# Tuning an antibody interface against a DUF255 protein

The target, a DUF255 domain-containing protein from Campylobacterales: MRLSFILMIFASLLFGEHIRWQSDFEKTLIEAKKEQKDILLLVLKRDCKDCKNIFRDIFTDKEVTKRVNDKYISIVVFFEAKDSYPVELFYTQQFPALFFVSRKDELFLNAPLFGAFTKESLLNSL

The starting antibody Fv: VH: EVQLVQSGAEVKKPGASVKVSCKASGYILDKLKSHWVRQAPGQGLEWIGGIVLTYGIAKYRQKFQGRVTMTADTSTSTVYMELSSLRSEDTAVYYCARSQHLKYGGKEANAIAVWGQGTLVTVSS VL: DVQVTQSPSSLSASVGDRVTITCRSSQSVDTATGQNTLSWYLHKPGKAPQLLIYEISKRASGVPDRFSGSGSGTDFTLTISSLQPEDFATYYCMQKDPHFATFGQGTKVEIK

Modelled complex:
Amino acid sequence: MRLSFILMIFASLLFGEHIRWQSDFEKTLIEAKKEQKDILLLVLKRDCKDCKNIFRDIFTDKEVTKRVNDKYISIVVFFEAKDSYPVELFYTQQFPALFFVSRKDELFLNAPLFGAFTKESLLNSL
Amino acid sequence: EVQLVQSGAEVKKPGASVKVSCKASGYILDKLKSHWVRQAPGQGLEWIGGIVLTYGIAKYRQKFQGRVTMTADTSTSTVYMELSSLRSEDTAVYYCARSQHLKYGGKEANAIAVWGQGTLVTVSS
Amino acid sequence: DVQVTQSPSSLSASVGDRVTITCRSSQSVDTATGQNTLSWYLHKPGKAPQLLIYEISKRASGVPDRFSGSGSGTDFTLTISSLQPEDFATYYCMQKDPHFATFGQGTKVEIK
Repeated sequence: MRLSFILMIFASLLFGEHIRWQSDFEKTLIEAKKEQKDILLLVLKRDCKDCKNIFRDIFTDKEVTKRVNDKYISIVVFFEAKDSYPVELFYTQQFPALFFVSRKDELFLNAPLFGAFTKESLLNSL
Repeated sequence: EVQLVQSGAEVKKPGASVKVSCKASGYILDKLKSHWVRQAPGQGLEWIGGIVLTYGIAKYRQKFQGRVTMTADTSTSTVYMELSSLRSEDTAVYYCARSQHLKYGGKEANAIAVWGQGTLVTVSS
Repeated sequence: DVQVTQSPSSLSASVGDRVTITCRSSQSVDTATGQNTLSWYLHKPGKAPQLLIYEISKRASGVPDRFSGSGSGTDFTLTISSLQPEDFATYYCMQKDPHFATFGQGTKVEIK
């Protein structure tokens, strides 16, 4: 018991927390309802510098990762793959775009974030 | 090219329900929104609600909430609208309509661009 | 609910006239993100509505150049630069966000 608990603590400290990015919207919606969590939906564009930067600089941050995982099932989609998600509900001309989506009615819980949003603006919306 | 074909005219008594169907021709595309719009005699166009076919995500204008149900059968490319507790003021032509992806200067947009022929629903004693 | 108001409710005009129809939305339209938008429709008796303008100013396929849309924020305009016989109809603006849509009450354009 004590050794197993210590190993679990060490694994968490060594690997850090990760956001587990889903890619299938229908499965994400089902999981969100089952887990009683909402949906964090990230829309990317291929060949997008700001898209790469938010992964490197924001979604690797421990506080961000913990806050996101506590409240949300997270999904990432590409705007170029329009038939992989309900694009009309999450339409954007700015990338990246981050949507805070209710599991119950698919409305936005908070204003979406667009472009090179900051860690501070993300934390204030979580 | 997408065409929307609606079910035929209906005559109903107050308190009844009506279910109108709207079938898309071809293999278009269960991830786009379908909408229902009506026009009562002497009135303008009134949006009732919309549904994303694949996900069954439906939203309704508040005045119809509790009386309207929209459903989709993606295997037949068909959308349904059921309106219950009918009143005489529900007499109208009911249109289904569908969003399309439109391209403009290399950018995409979504707009309600394809319309069915309309279904007359008459509610009378 | 979003309210959308058109002006005028009706007008009489002759072939060749310049016609201007205005639309006001209670919700501001933000074109930078594309999250909500404004469109214009033509509707004739016995026919389905026809999309004229989407995203404020973009003409739908097959719509003649005499139709133009403009505006920003809460105020929008449809202009017909030279009215043709086939343009006598009722015109609607429509505000739409990801989940909801609202039509204006319509503007009937009648022959003088």

The site includes the target's stretch from F79 to Q94, the loop residues D105 to F108, and neighbours such as F25 and F114. Antibody residues are always marked heavy or light, and unmarked residues belong to the target. Numbering runs sequentially along each chain.

All structures and binding outcomes here are computed, with no experimental measurements behind them. Each mutant is compared with the parent sequence, meaning the best design so far.

## Heavy and light loops around the site

Which binds more strongly, the starting design or a mutant with heavy Y55D, heavy K59N, heavy E108M and light H99K? The starting design is predicted to bind far more strongly and remains the parent sequence.

In it, heavy Y55 rests against F25, E26, Y85 and P86, and light H99 against L89, E106 and L107. Heavy K59 forms a salt bridge with E106, as heavy E108 does with K82. The replacements remove these rings and charge pairs together. The mutant cannot be placed reliably on the target, and no single replacement can be blamed.

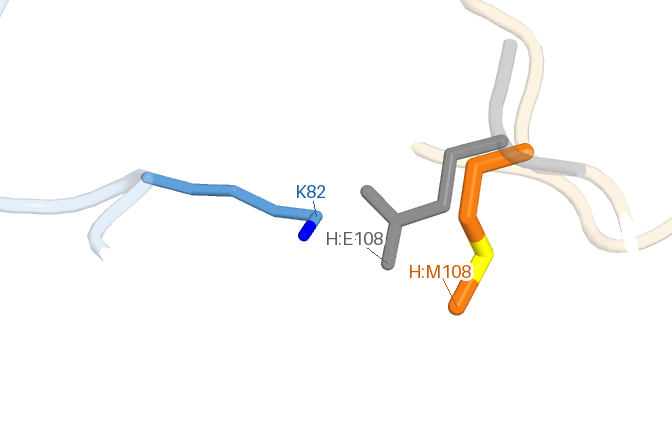
Heavy E108M beside K82, with the mutant laid onto the parent's pose, the old side chain gray, the new one orange and the target blue. Throughout, dashed lines are the polar contacts of just the one model drawn; the discussion ignores those that don't recur across predictions.

Does light T33G gain or lose affinity? It is predicted to lose a great deal and is dropped. Light T33, in CDR-L1, leans on F114 and shares a backbone-to-backbone hydrogen bond with Q93. Glycine has no side chain to offer F114, and its flexibility may loosen the loop, although the mutant's position is too uncertain to confirm this.

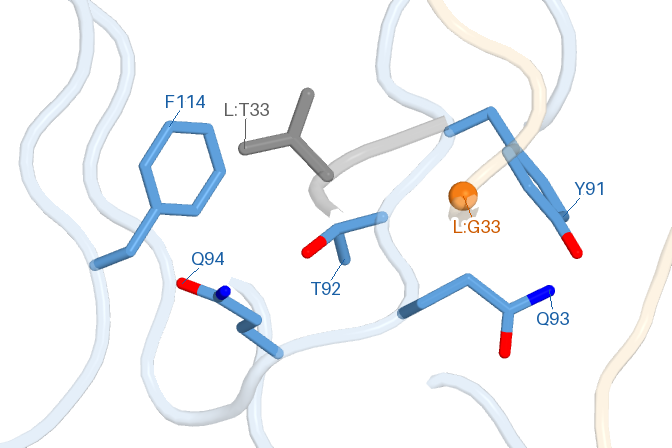
Light T33G laid onto the parent's pose, with Y91, T92, Q93, Q94 and F114.

## CDR-H3 and its neighbouring loops

Should heavy H101F be avoided? No, it greatly boosts predicted binding and joins the parent sequence. The histidine lies against K82 alone, whereas phenylalanine also reaches F79, V87 and Y91. A nonpolar ring probably suits this largely hydrophobic patch better than a polar one. Elsewhere, light Q35 gains contact with F99 and F114, and light P98 with F108.

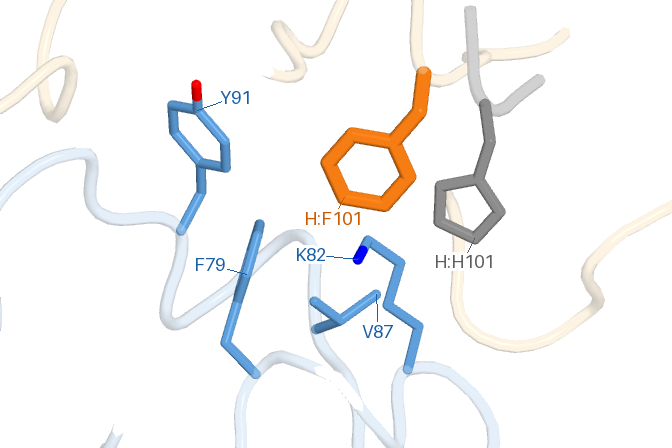
Heavy H101F with F79, K82, V87 and Y91.

Is heavy F101L predicted to bind more strongly? No, it appears comparable, so phenylalanine stays. Leucine keeps K82 and Y91 but loses F79 and V87, while the backbone of heavy A109 gains a hydrogen bond to Y91. This suggests that hydrophobic character matters more here than an aromatic ring.

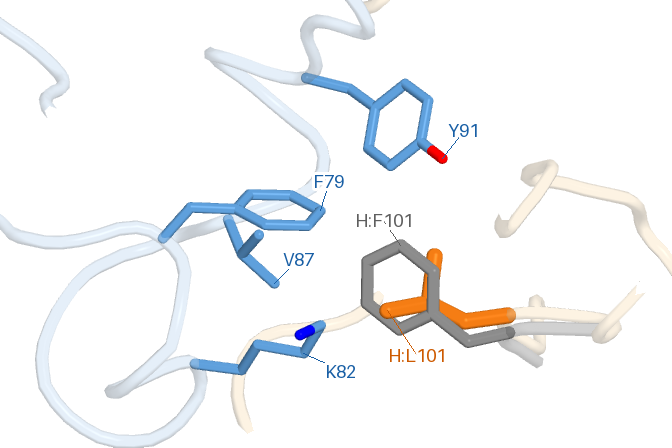
Heavy F101L with F79, K82, V87 and Y91.

How does a mutant with heavy F101D, heavy A109L, light E55D and light H99Y rank against the parent sequence? The parent is predicted to bind far more strongly and is kept.

Heavy D101 makes no lasting contact with the patch that phenylalanine covers. The shorter light D55 only grazes Q93, losing the glutamate's hydrogen bond. Heavy L109 sits more fully against Y91, and light Y99 keeps the bond to the E106 backbone while shifting from L89 toward F108. Putting a charge beside the hydrophobic patch is a plausible cost, but its effect is not isolated.

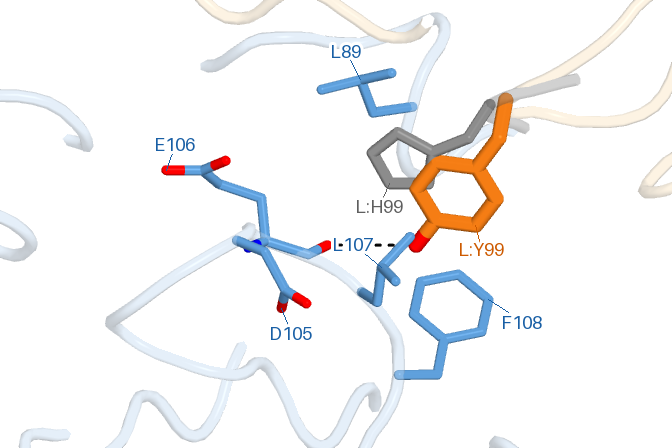
Light H99Y with L89, D105, E106, L107 and F108.

Is affinity gained or lost with heavy F101R, heavy N110D, light T33D and light P98V? Computed affinity falls sharply, and the parent sequence stands. No dependable model of the bound mutant emerges. In the parent, heavy N110 lies against E88 and Y91, so an aspartate could be repelled by E88. Charges also arrive where heavy F101 and light T33 meet hydrophobic residues, and light P98 gives up its rigid ring beside L89 and F108. Any of these could contribute.

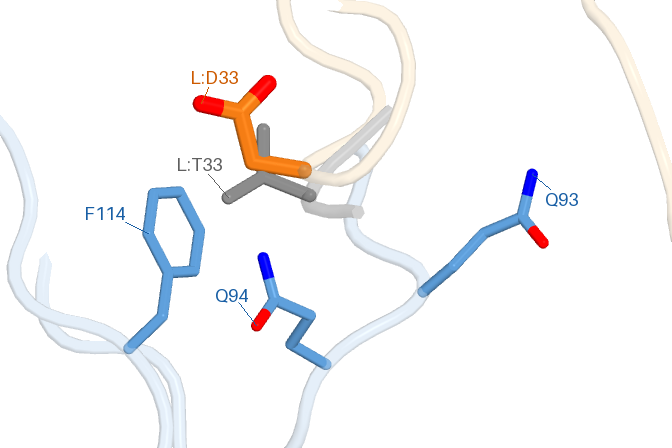
Light T33D with Q93, Q94 and F114.

Is there reason to pass over heavy N110I? No, predicted binding improves greatly, and the replacement is carried forward. Isoleucine touches E88 and Y91 just as asparagine does, so the contacts alone do not explain the gain. It may fit the Y91 ring better, or spare the cost of burying a polar amide.

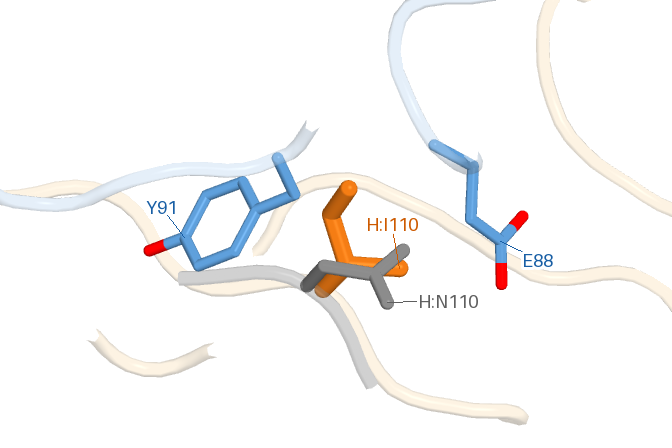
Heavy N110I with E88 and Y91.

Is a mutant with heavy H35F, heavy Y55P, heavy I57V and heavy F101R expected to bind more strongly? No, it is predicted to bind far more weakly and is set aside.

Its bound arrangement is uncertain, so the clues come from the parent sequence. Heavy H35 only brushes E88, while heavy I57 lies against F25, L89 and E106. Proline removes the heavy Y55 ring from F25, Y85 and P86 and may distort CDR-H2, and arginine replaces the hydrophobic heavy F101. Every mutant with a charge at heavy position 101 fares badly, but always alongside other replacements.

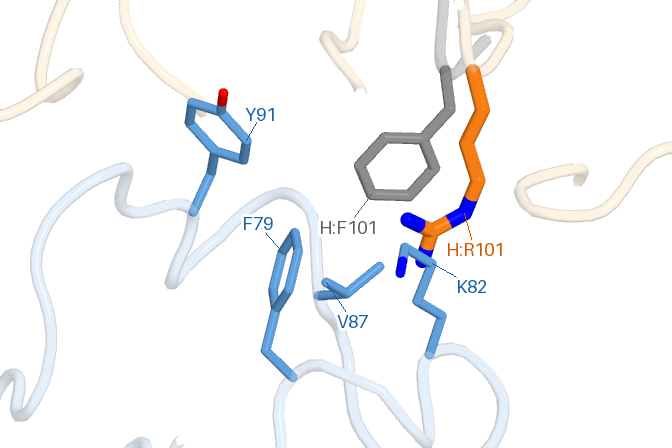
Heavy F101R laid onto the parent's pose, with F79, K82, V87 and Y91.

## CDR-H1 and CDR-H2 near D83

Which binds more strongly, heavy K31T or the parent sequence? Neither, as they look equivalent in the prediction, and the parent is kept. Both side chains touch D83 and Y85. Threonine trades lysine's hydrogen bond to the D83 backbone for one to the K82 backbone, and its own backbone bonds to that of V87. Heavy Y55 also gains a bond to the S84 backbone. Added hydrogen bonds need not help, perhaps because they replace bonds to water.

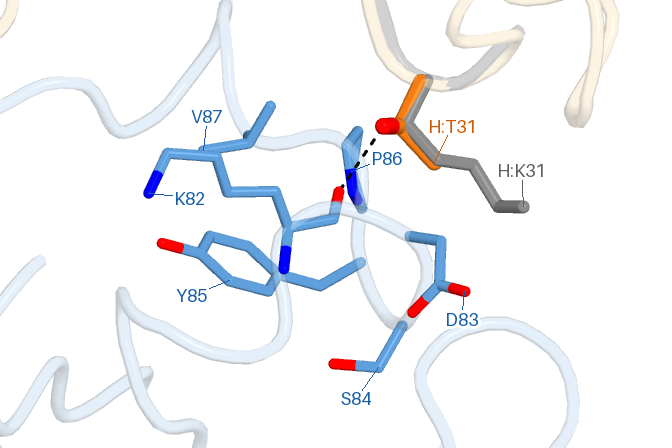
Heavy K31T with the target stretch from K82 to V87.

Does heavy T54K gain or lose affinity? Neither, since predicted affinity is conserved, and the parent sequence is unchanged. Threonine has no persistent partner on the target, and lysine only skims E26. The opposite charges probably meet too loosely to matter.

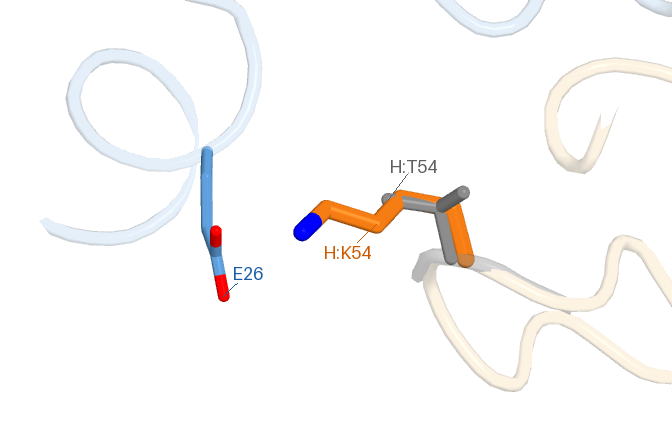
Heavy T54K with E26.

Should the combination of heavy K31T, heavy K33F, heavy T54K and light Q35M be avoided? No, it improves predicted binding and becomes the parent sequence.

Heavy F33 keeps the lysine's contacts with E88, including a hydrogen bond from its own backbone, and adds L89. Light M35 gives up glutamine's bond to the Y91 backbone but reaches P112 as well as F99 and F114. Heavy T31 bonds to K82 and V87 as before, and heavy K54 now bonds to the D83 backbone. Nearby, heavy Y55 gains bonds to the S84 and Y85 backbones, while heavy V52 and light H99 lose touch with L89.

Because heavy K31T and heavy T54K are neutral alone, the new hydrophobic side chains are the likelier contributors. Neither is tested separately, however, and the replacements may cooperate.

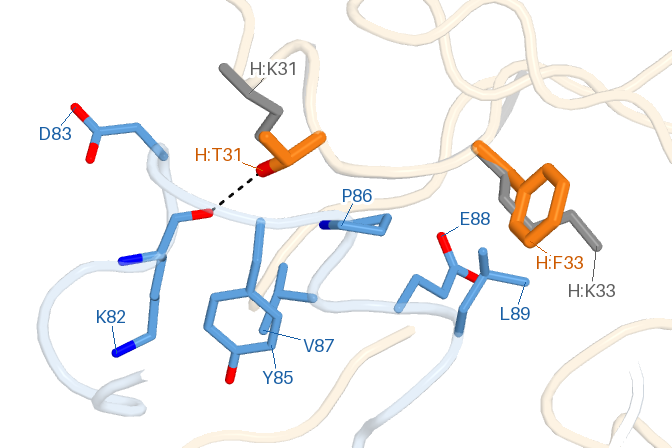
Heavy K31T and heavy K33F with K82, D83, Y85, P86, V87, E88 and L89.

## The flanks at L107, F25 and F114

Is a mutant with heavy L32N, light G34I, light P98M and light F100V predicted to bind more strongly? No, it appears weaker and is not kept. Heavy L32 sits against V87 and E88, which asparagine hardly reaches, and the small light V100 loses phenylalanine's contact with L107. Hydrogen bonds from heavy T31 to V87 and from light H99 to E106 also disappear. Light I34 gains packing against Y91 and Q93, and light M98 retains L89 and F108, but the combined losses seem to outweigh this.

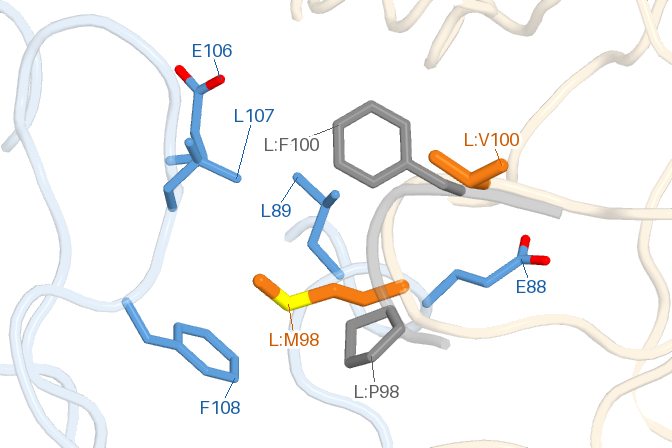
Light P98M and light F100V with E88, L89, E106, L107 and F108.

How does heavy Y55A rank against the parent sequence? Their predicted binding is about equal, and tyrosine stays. Alanine keeps only F25, losing contact with E26, Y85 and P86 and the bonds to the S84 and Y85 backbones. Heavy K54 also loses its bond to D83. Neighbours may compensate, since heavy T31 and heavy V52 now reach P86, and heavy T31 gains a backbone bond with E88. A residue with extensive contacts can still be dispensable.

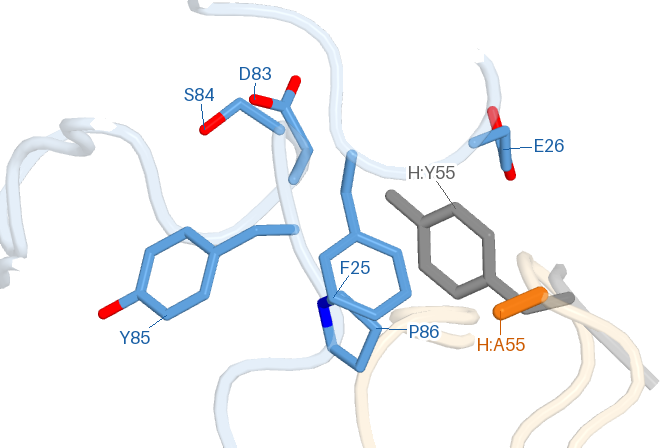
Heavy Y55A with F25, E26, D83, S84, Y85 and P86.

Does light T33V raise or lower affinity? Neither, as computed affinity holds steady, and threonine is retained. The similarly shaped valine preserves the F114 contact and the backbone bond with Q93, and its backbone adds a bond to T92. Set beside the glycine result, this suggests that a small branched side chain matters here and the hydroxyl is optional.

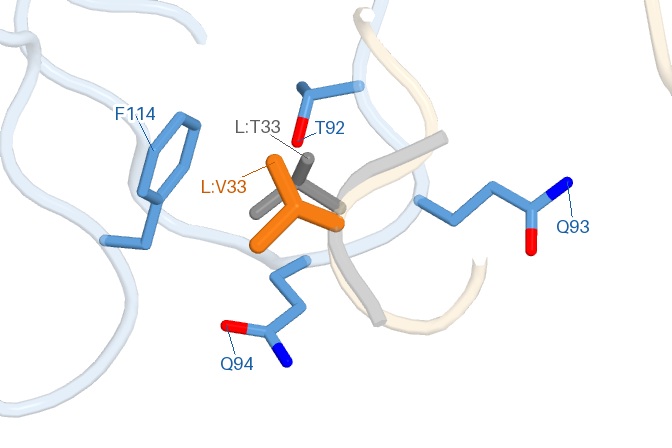
Light T33V with T92, Q93, Q94 and F114.

## The whole interface

The best design carries heavy K31T, heavy K33F, heavy T54K, heavy H101F, heavy N110I and light Q35M. It is predicted to bind far more strongly than the start, and its interface is modelled with confidence.

Its sequence: VH: EVQLVQSGAEVKKPGASVKVSCKASGYILDTLFSHWVRQAPGQGLEWIGGIVLKYGIAKYRQKFQGRVTMTADTSTSTVYMELSSLRSEDTAVYYCARSQFLKYGGKEAIAIAVWGQGTLVTVSS VL: DVQVTQSPSSLSASVGDRVTITCRSSQSVDTATGMNTLSWYLHKPGKAPQLLIYEISKRASGVPDRFSGSGSGTDFTLTISSLQPEDFATYYCMQKDPHFATFGQGTKVEIK

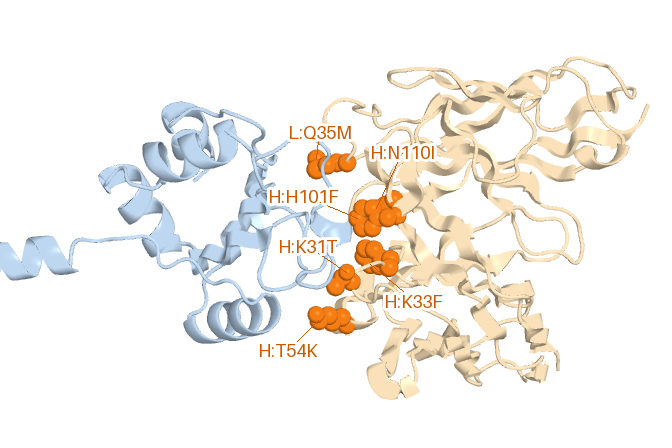
The final complex, with the target pale blue, the antibody pale orange and side chains that differ from the start as orange spheres.

The predictions most clearly favor hydrophobic CDR-H3 side chains around Y91: phenylalanine or leucine at heavy 101, and isoleucine at heavy 110. They also favor threonine or valine at light 33, beside F114. Heavy F33 against L89 and light M35 against F99, P112 and F114 are supported only as part of a combination.

Polar contacts complete the modelled interface, including salt bridges from heavy K59 to E106, heavy E108 to K82 and light K96 to E88, though none is tested alone. Heavy positions 31, 54 and 55 each tolerate the single replacement tried there.

The predictions argue against glycine at light 33. With less certainty, because the replacements come in groups, they also argue against a charge at heavy 101, an acid at heavy 110, breaking the heavy-chain salt bridges, and giving up the hydrophobic contacts of heavy L32 and light F100.